# Reading a nanobody interface, swap by swap

The target is a PRC-barrel domain-containing protein from Sorangium cellulosum.

Target sequence, possibly one domain of the protein: MRLTYEQDVRGHSVVDAEGSVIGEVEQLYLDSESMRLAGLRIKLRSEAAEVLGVQHGLFRAGFLDVPAEAIQSLGQAVVLRIQARTLLTPPVSGRPGSPS

Starting nanobody, numbered sequentially rather than by an antibody scheme: QVQLVESGGGLVQAGGSLRLSCAASESLGTLMTAGWFRQAPGPEREFVATIFLRLDITYYRNSVKGRFTISRDNAKNTVYLQMNNMKPEDTAVYYCAASRVNAFGFPEDWDYWGQGTQVTVSS

A model of the two together, with the target as the first chain:
């Protein structure tokens, strides 16, 4: 692991696992005990907020929080390990394509 | 309107283990996150663990990492906190929390809260 500047993370684009730009980093979460990155708050672009559902504005006005474990890399852009649309469907531990 | 009910709290000796349960009044599939917070004497609830239910990703307060495990059982609409190798500083009221949006470590970001269950670790 190498150091990076906070200014090289905040305000930078966030790209999901499919390569889609979904927004930009609004805030960092730090663990105040270890001083390690815990996660990010992402300000979603209007297009991404609409795709992710109509309820975004009801709770946090188009913000998405992700834990550090969902981050693949921090560089010129923040790359996520997950597809943003995964947040729209329940986890696959059940059955998405159930027969009718 | 989601009700959360914690159970499994009690007294345990240092080094011991305890498992907390949090029963939700509706399917976990309607929620984005579940988590545990705790409050020792003092003004604020501190973050313990979060599970991002749609991502199946967990995150832990550093001081409990490797000792505590958050998990869930979708069939029982229940979230668990397995607490191993407990220490006196783990003594607190433990609260289950849930949200319909991605919520993280700040208590104000969570929609629903249980009543809390006391956990006491004796030395």
């Amino acid at each position: 692991m190498r150091l990076t500047y906070e200014q090289d993370v905040r305000g930078h684009s966030v790209v999901d696992a499919e390569g889609s730009v979904i927004g930009e980093v609004e805030q960092l979460y730090l663990d105040s005990e270890s001083m390690r990155l815990a996660g990010l708050r992402i300000k979603l672009r209007s297009e991404a907020a609409e795709v992710l559902g109509v309820q975004h504005g009801l709770f946090r006005a188009g913000f998405l929080d992700v834990p550090a474990e969902a981050i693949q890399s921090l560089g010129q852009a923040v790359v996520l390990r997950i597809q943003a649309r995964t947040l729209l469907t329940p986890p696959v531990s059940g059955r998405p394509g159930s027969p009718s | 309107q989601v009700q959360l009910v914690e159970s499994g709290g009690g007294l345990v000796q240092a080094g011991g283990s305890l498992r907390l349960s949090c029963a939700a009044s509706e399917s976990l599939g309607t929620l984005m996150t579940a988590g545990w917070f705790r409050q020792a004497p003092g003004p604020e609830r501190e973050f313990v663990a979060t599970i991002f239910l749609r991502l199946d990703i967990t995150y832990y307060r550093n001081s409990v990492k490797g000792r505590f495990t958050i998990s869930r059982d979708n069939a029982k609409n229940t979230v668990y906190l397995q607490m191993n190798n407990m220490k006196p500083e783990d003594t607190a009221v433990y609260y289950c929390a849930a949200s319909r949006v991605n919520a993280f470590g700040f208590p104000e970001d969570w929609d629903y809260w249980g009543q809390g269950t006391q956990v006491t670790v004796s030395s």

Every structure and binding outcome here comes from computation, not measurement.

## CDR1, CDR2 and the middle of CDR3

What do T30S and A103R together do to target engagement?

Prediction: Probably much stronger engagement. In CDR3, A103 only grazes target R60, whereas R103 hydrogen-bonds to the backbone of target F63, despite lying near the like charge of target R41. In CDR1, S30 brushes target T89, where threonine had no steady contact. The arginine's bond is a plausible contributor, but the swaps are not tested apart. This variant becomes the parent sequence, the best so far and the basis for the next swaps.

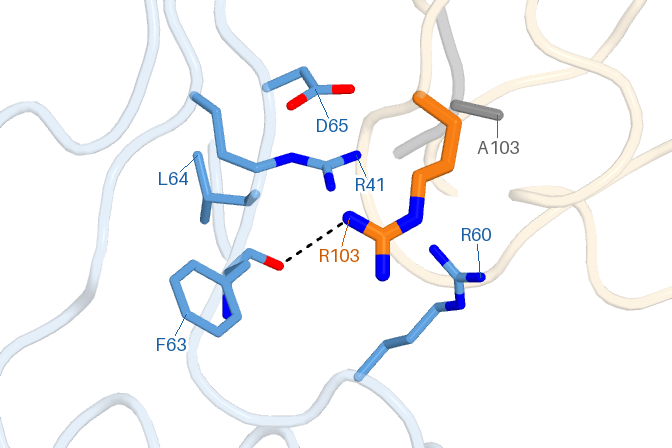
A103R near target R41, R60 and F63, with the old side chain gray, the new one orange and target residues blue. Here and below, any dashes link polar atoms that lie close in one sampled model; some don't hold up in repeat predictions, and the text doesn't count them.

Could R54Y with I57V, both in CDR2, weaken the interaction?

Prediction: Yes, it likely does. R54 lies against target T86 and P90 and hydrogen-bonds to the backbone of target L88; tyrosine keeps only the T86 contact. V57, like isoleucine, still meets target P67 and E69. The lost bond may matter, though the smaller valine could also contribute. Neither swap is kept.

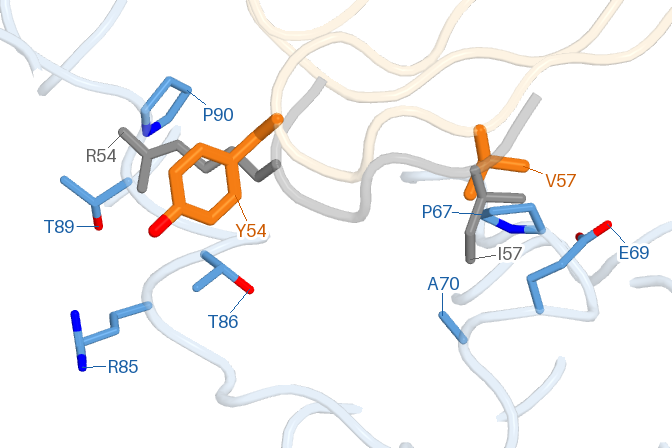
R54Y and I57V with target P67, E69, T86 and P90.

Is L31N with V101I a gain-of-affinity pair?

Prediction: No, affinity falls sharply. In the parent sequence, L31 of CDR1 lightly touches target T89, and V101 of CDR3 skims target L52 and F63. The variant cannot be placed reliably on the target and is dropped. Such faint contacts do not explain so large a loss.

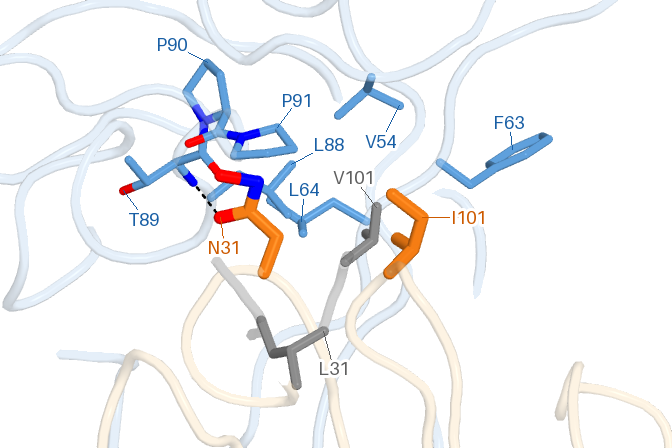
V101I and L31N with target F63, L64 and T89.

How does engagement respond to I57L and N102F?

Prediction: It probably becomes much weaker, with no dependable binding geometry. I57 rests on target P67 and E69. N102, in CDR3, hydrogen-bonds to the backbone of target D65 through both its main chain and its side chain. A phenyl ring cannot make that side-chain bond, and leucine alters the shape at 57, so either swap could be responsible. The parent sequence stands.

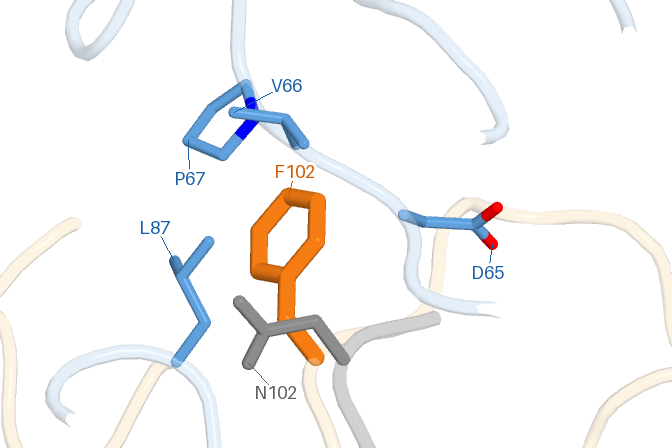
N102F beside target D65, V66, P67 and L87.

Could L55F with R103M loosen the nanobody's hold?

Prediction: Yes, likely by a lot, and the modelled arrangement becomes uncertain. L55 of CDR2 nestles among target P67, I82 and T86, where a rigid ring may not fit. Methionine removes the charge near target R41, but also the group that can donate a hydrogen bond to the backbone of target F63. Both swaps are set aside.

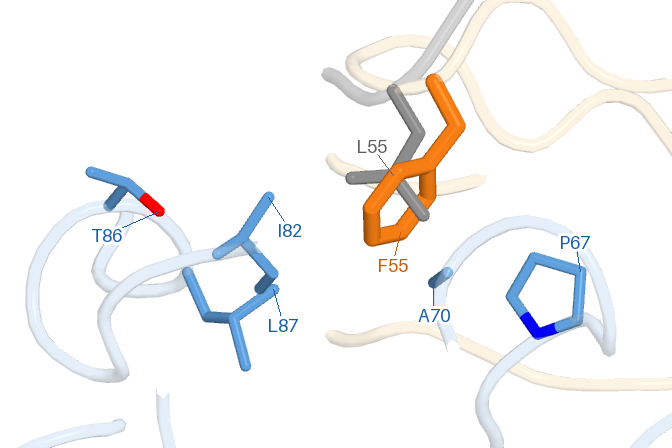
L55F among target P67, I82, T86 and L87.

Do F52I and R54L, both in CDR2, improve affinity?

Prediction: No, they reduce it greatly, and no convincing complex emerges. F52 lays its ring against target P67, a common pairing of aromatic and proline. Isoleucine lacks that flat face, and leucine cannot reproduce the side-chain bond from R54 to the backbone of target L88. Either loss might count, and neither swap is retained.

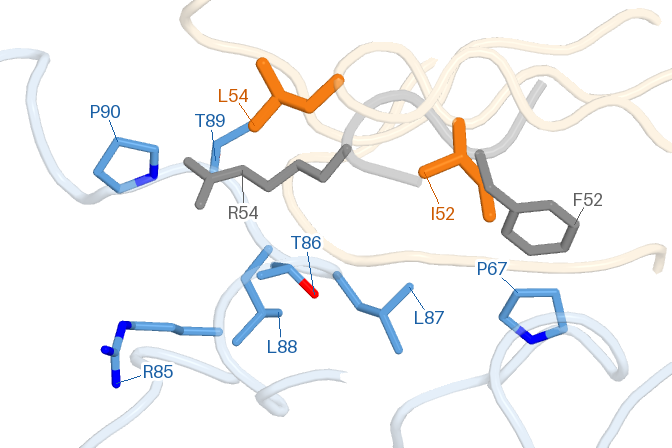
R54L and F52I with target P67, T86, L88 and P90.

What follows for engagement from L55I, N102T and F106W?

Prediction: Probably weaker engagement. I55 keeps target P67 but loses leucine's contacts with I82 and T86. T102 preserves the hydrogen bonds to target D65 and now leans on target L87, while W106 in CDR3 meets target Y29 as phenylalanine did. Thinner packing at 55 is the most visible suspect, though it is not isolated. The parent sequence is unchanged.

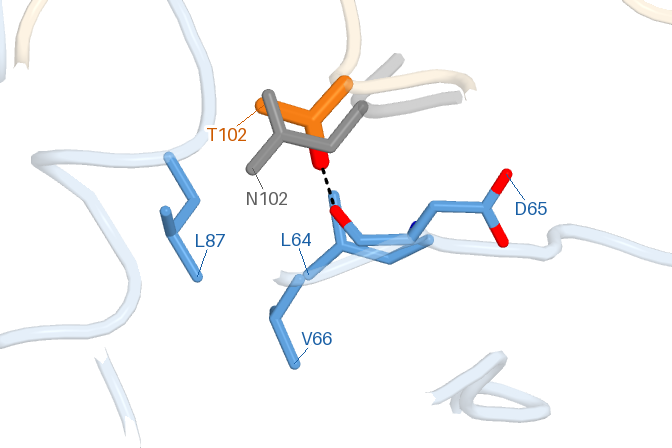
N102T with target L64, D65, V66 and L87.

## Lightly touching positions and their neighbours

Could G29S, in CDR1, weaken the interaction?

Prediction: Unlikely; it should stay similar. Glycine only brushes target T89 and P90, and serine has no steady contact, suggesting that this position contributes little. Glycine stays.

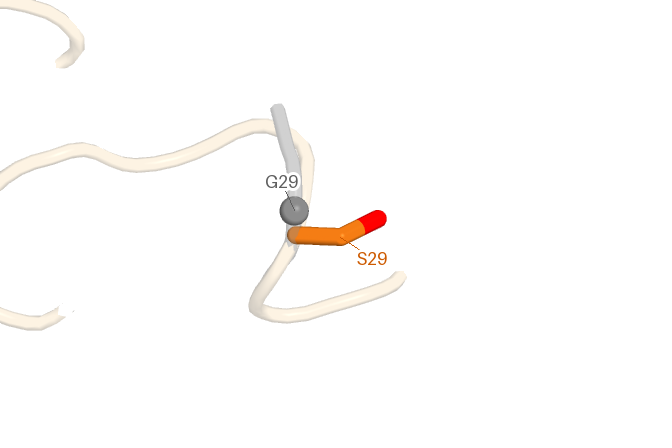
G29S, with no target residue close enough to be drawn.

Is V101L a gain-of-affinity swap?

Prediction: No, affinity is about the same. Valine skims target L52 and F63, while the longer leucine settles against target L52 and L58. Elsewhere, binder Y59 gains contact with target A38, and binder R100 loses its backbone hydrogen bond to target T89. These changes may offset one another, and valine remains.

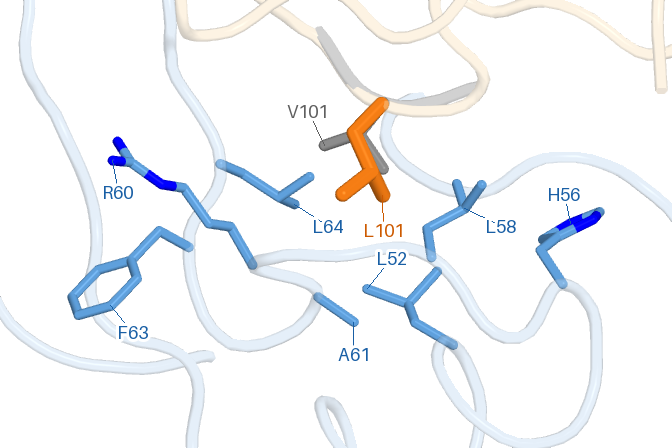
V101L near target L52, L58, F63 and L64.

What happens to engagement with R54Y, L55R and V101A?

Prediction: It probably weakens severely, leaving no trustworthy placement. Tyrosine again replaces the arginine that bonds to target L88, and alanine shortens the already marginal reach toward target L52 and F63. L55R brings a charge to the largely nonpolar patch of target P67, I82 and T86, which could be costly, although the effects cannot be separated. None is carried forward.

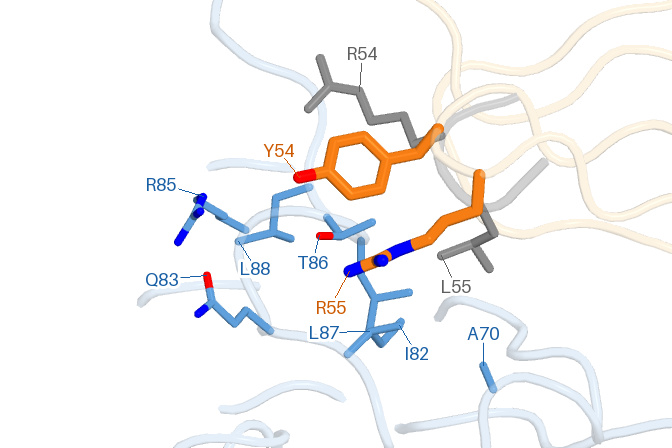
L55R and R54Y, laid onto the parent sequence's pose, near target I82, T86 and L88.

## CDR3 and its partners in CDR1 and CDR2

Could G105Y weaken the interaction?

Prediction: Unlikely; it should strengthen it. G105 has no steady contact, but tyrosine rests against target Y29, alongside binder F106. Binder Y59 also gains target A38 and framework N62 hydrogen-bonds to target D31, while N102 and F104 give up some packing on target D65 and V66, respectively. This swap stands alone, so it earns the credit, plausibly through added aromatic packing. The variant becomes the parent sequence.

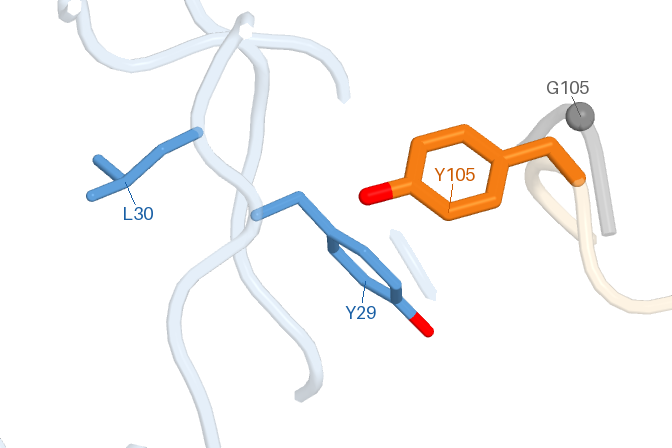
G105Y beside target Y29 and L30.

Does N102E with Y105F raise affinity?

Prediction: No, it reduces affinity. F105 still meets target Y29. E102 keeps the main-chain bond with target D65 and touches target L87, but loses the side-chain bond to the D65 backbone. Charged glutamate cannot donate a hydrogen bond as asparagine does, which may explain the loss, though the missing tyrosine hydroxyl could matter too. Binder E108 also loses its backbone bond to target R60. Both swaps are dropped.

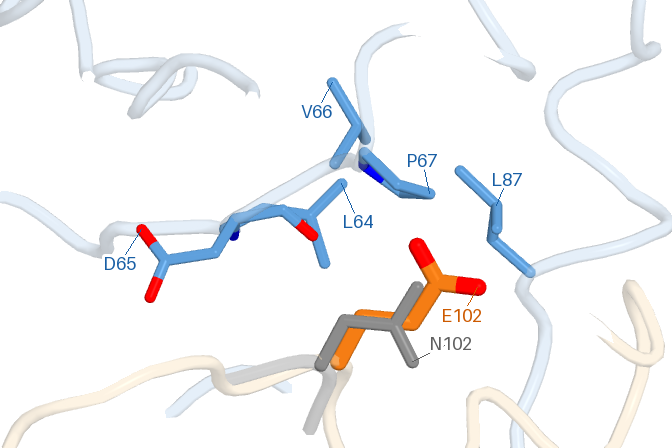
N102E with target L64, D65, V66 and L87.

What does G29S do to engagement now that Y105 is present?

Prediction: Probably no real change. Neither glycine nor serine has a steady target contact here. The backbone bond from binder E108 to target R60 disappears, apparently at little cost. The parent sequence keeps its glycine.

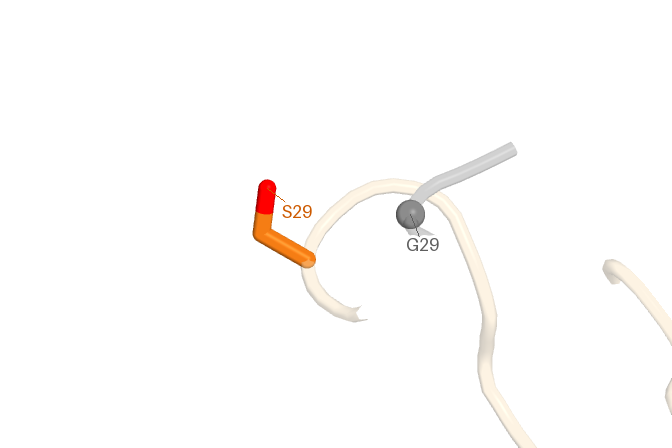
G29S in the Y105 background, with no target residue near enough to show.

Could R54L, N102Q and W110D weaken the interaction?

Prediction: Yes, likely a great deal, with no well-defined complex. R54 now only grazes target R85, T86, T89 and P90, and W110 of CDR3 brushes target R60. N102 still bonds to the backbone of target D65, and the longer glutamine might misplace that amide. Aspartate also replaces a large ring that may support the loop. The cause is unresolved, and none is kept.

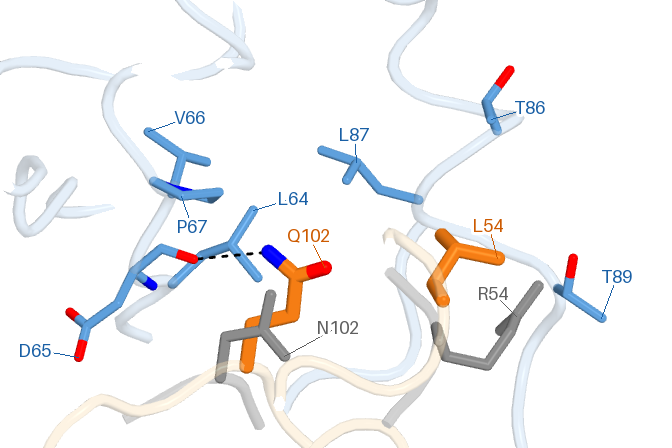
N102Q and R54L with target D65, T86, L87 and T89.

Are R100Y, F106P and W110Y, all in CDR3, a gain-of-affinity combination?

Prediction: Yes, affinity improves. R100 has no steady contact at this stage, whereas Y100 lies against target H56. P106 preserves phenylalanine's contact with target Y29 and may stiffen the loop. Y110 gives up tryptophan's faint touch on target R60, and binder F104 loses target P67. The new H56 contact is an appealing explanation, but no swap is tested alone. All three enter the parent sequence.

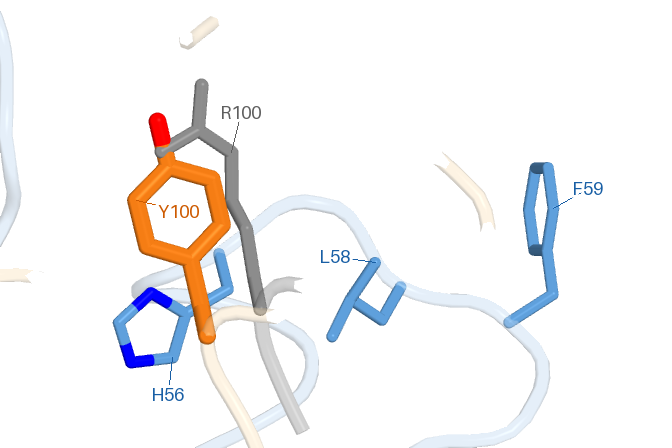
R100Y near target H56, L58 and F59.

What is the consequence of F52V for engagement?

Prediction: Probably far weaker engagement. Phenylalanine covers target P67, but valine finds no steady partner and the nanobody shifts. Binder L55 loses target P67 and I82, and binder Y59 loses its hydrogen bond to target D31. New contacts, including a salt bridge from binder K65 to target E33, evidently do not compensate. The ring seems to position CDR2, so F52 stays.

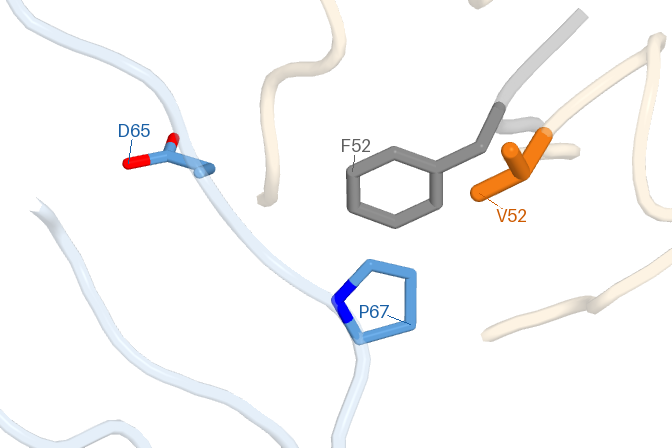
F52V beside target D65 and P67.

## What this target wants

The best design carries T30S, R100Y, A103R, G105Y, F106P and W110Y. Its modelled interface is confident, and it is predicted to bind far better than the starting nanobody.

Final sequence: QVQLVESGGGLVQAGGSLRLSCAASESLGSLMTAGWFRQAPGPEREFVATIFLRLDITYYRNSVKGRFTISRDNAKNTVYLQMNNMKPEDTAVYYCAASYVNRFYPPEDYDYWGQGTQVTVSS

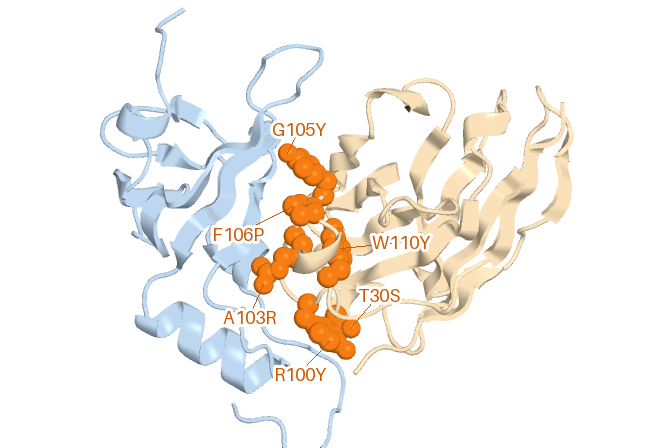
The final complex, target pale blue and binder pale orange, with side chains that differ from the start as orange spheres.

The predictions favor nonpolar cover for target P67: an aromatic ring at binder 52, leucine at 55 reaching target I82 and T86, and isoleucine at 57. In CDR3, they favor rings around target Y29, supplied by F104, Y105 and P106. The single swaps give the firmest evidence, for phenylalanine at 52 and tyrosine at 105. Y100 against target H56 belongs to a favorable combination.

Polar groups in the preferred model engage the target's backbone, N102 at D65 and R103 at R60 and F63. Acidic side chains meet its arginines, with binder D109 pairing with R41 and R60, and binder D111 with R60. Binder Y59, N62 and K65 add polar contacts around target D31 and S32.

Binder position 29 tolerates serine and 101 tolerates leucine, without predicted gain. The predictions argue against shrinking F52. They also caution against replacing R54, L55 or N102, since every variant that does so fares worse, although each of those carries other swaps too.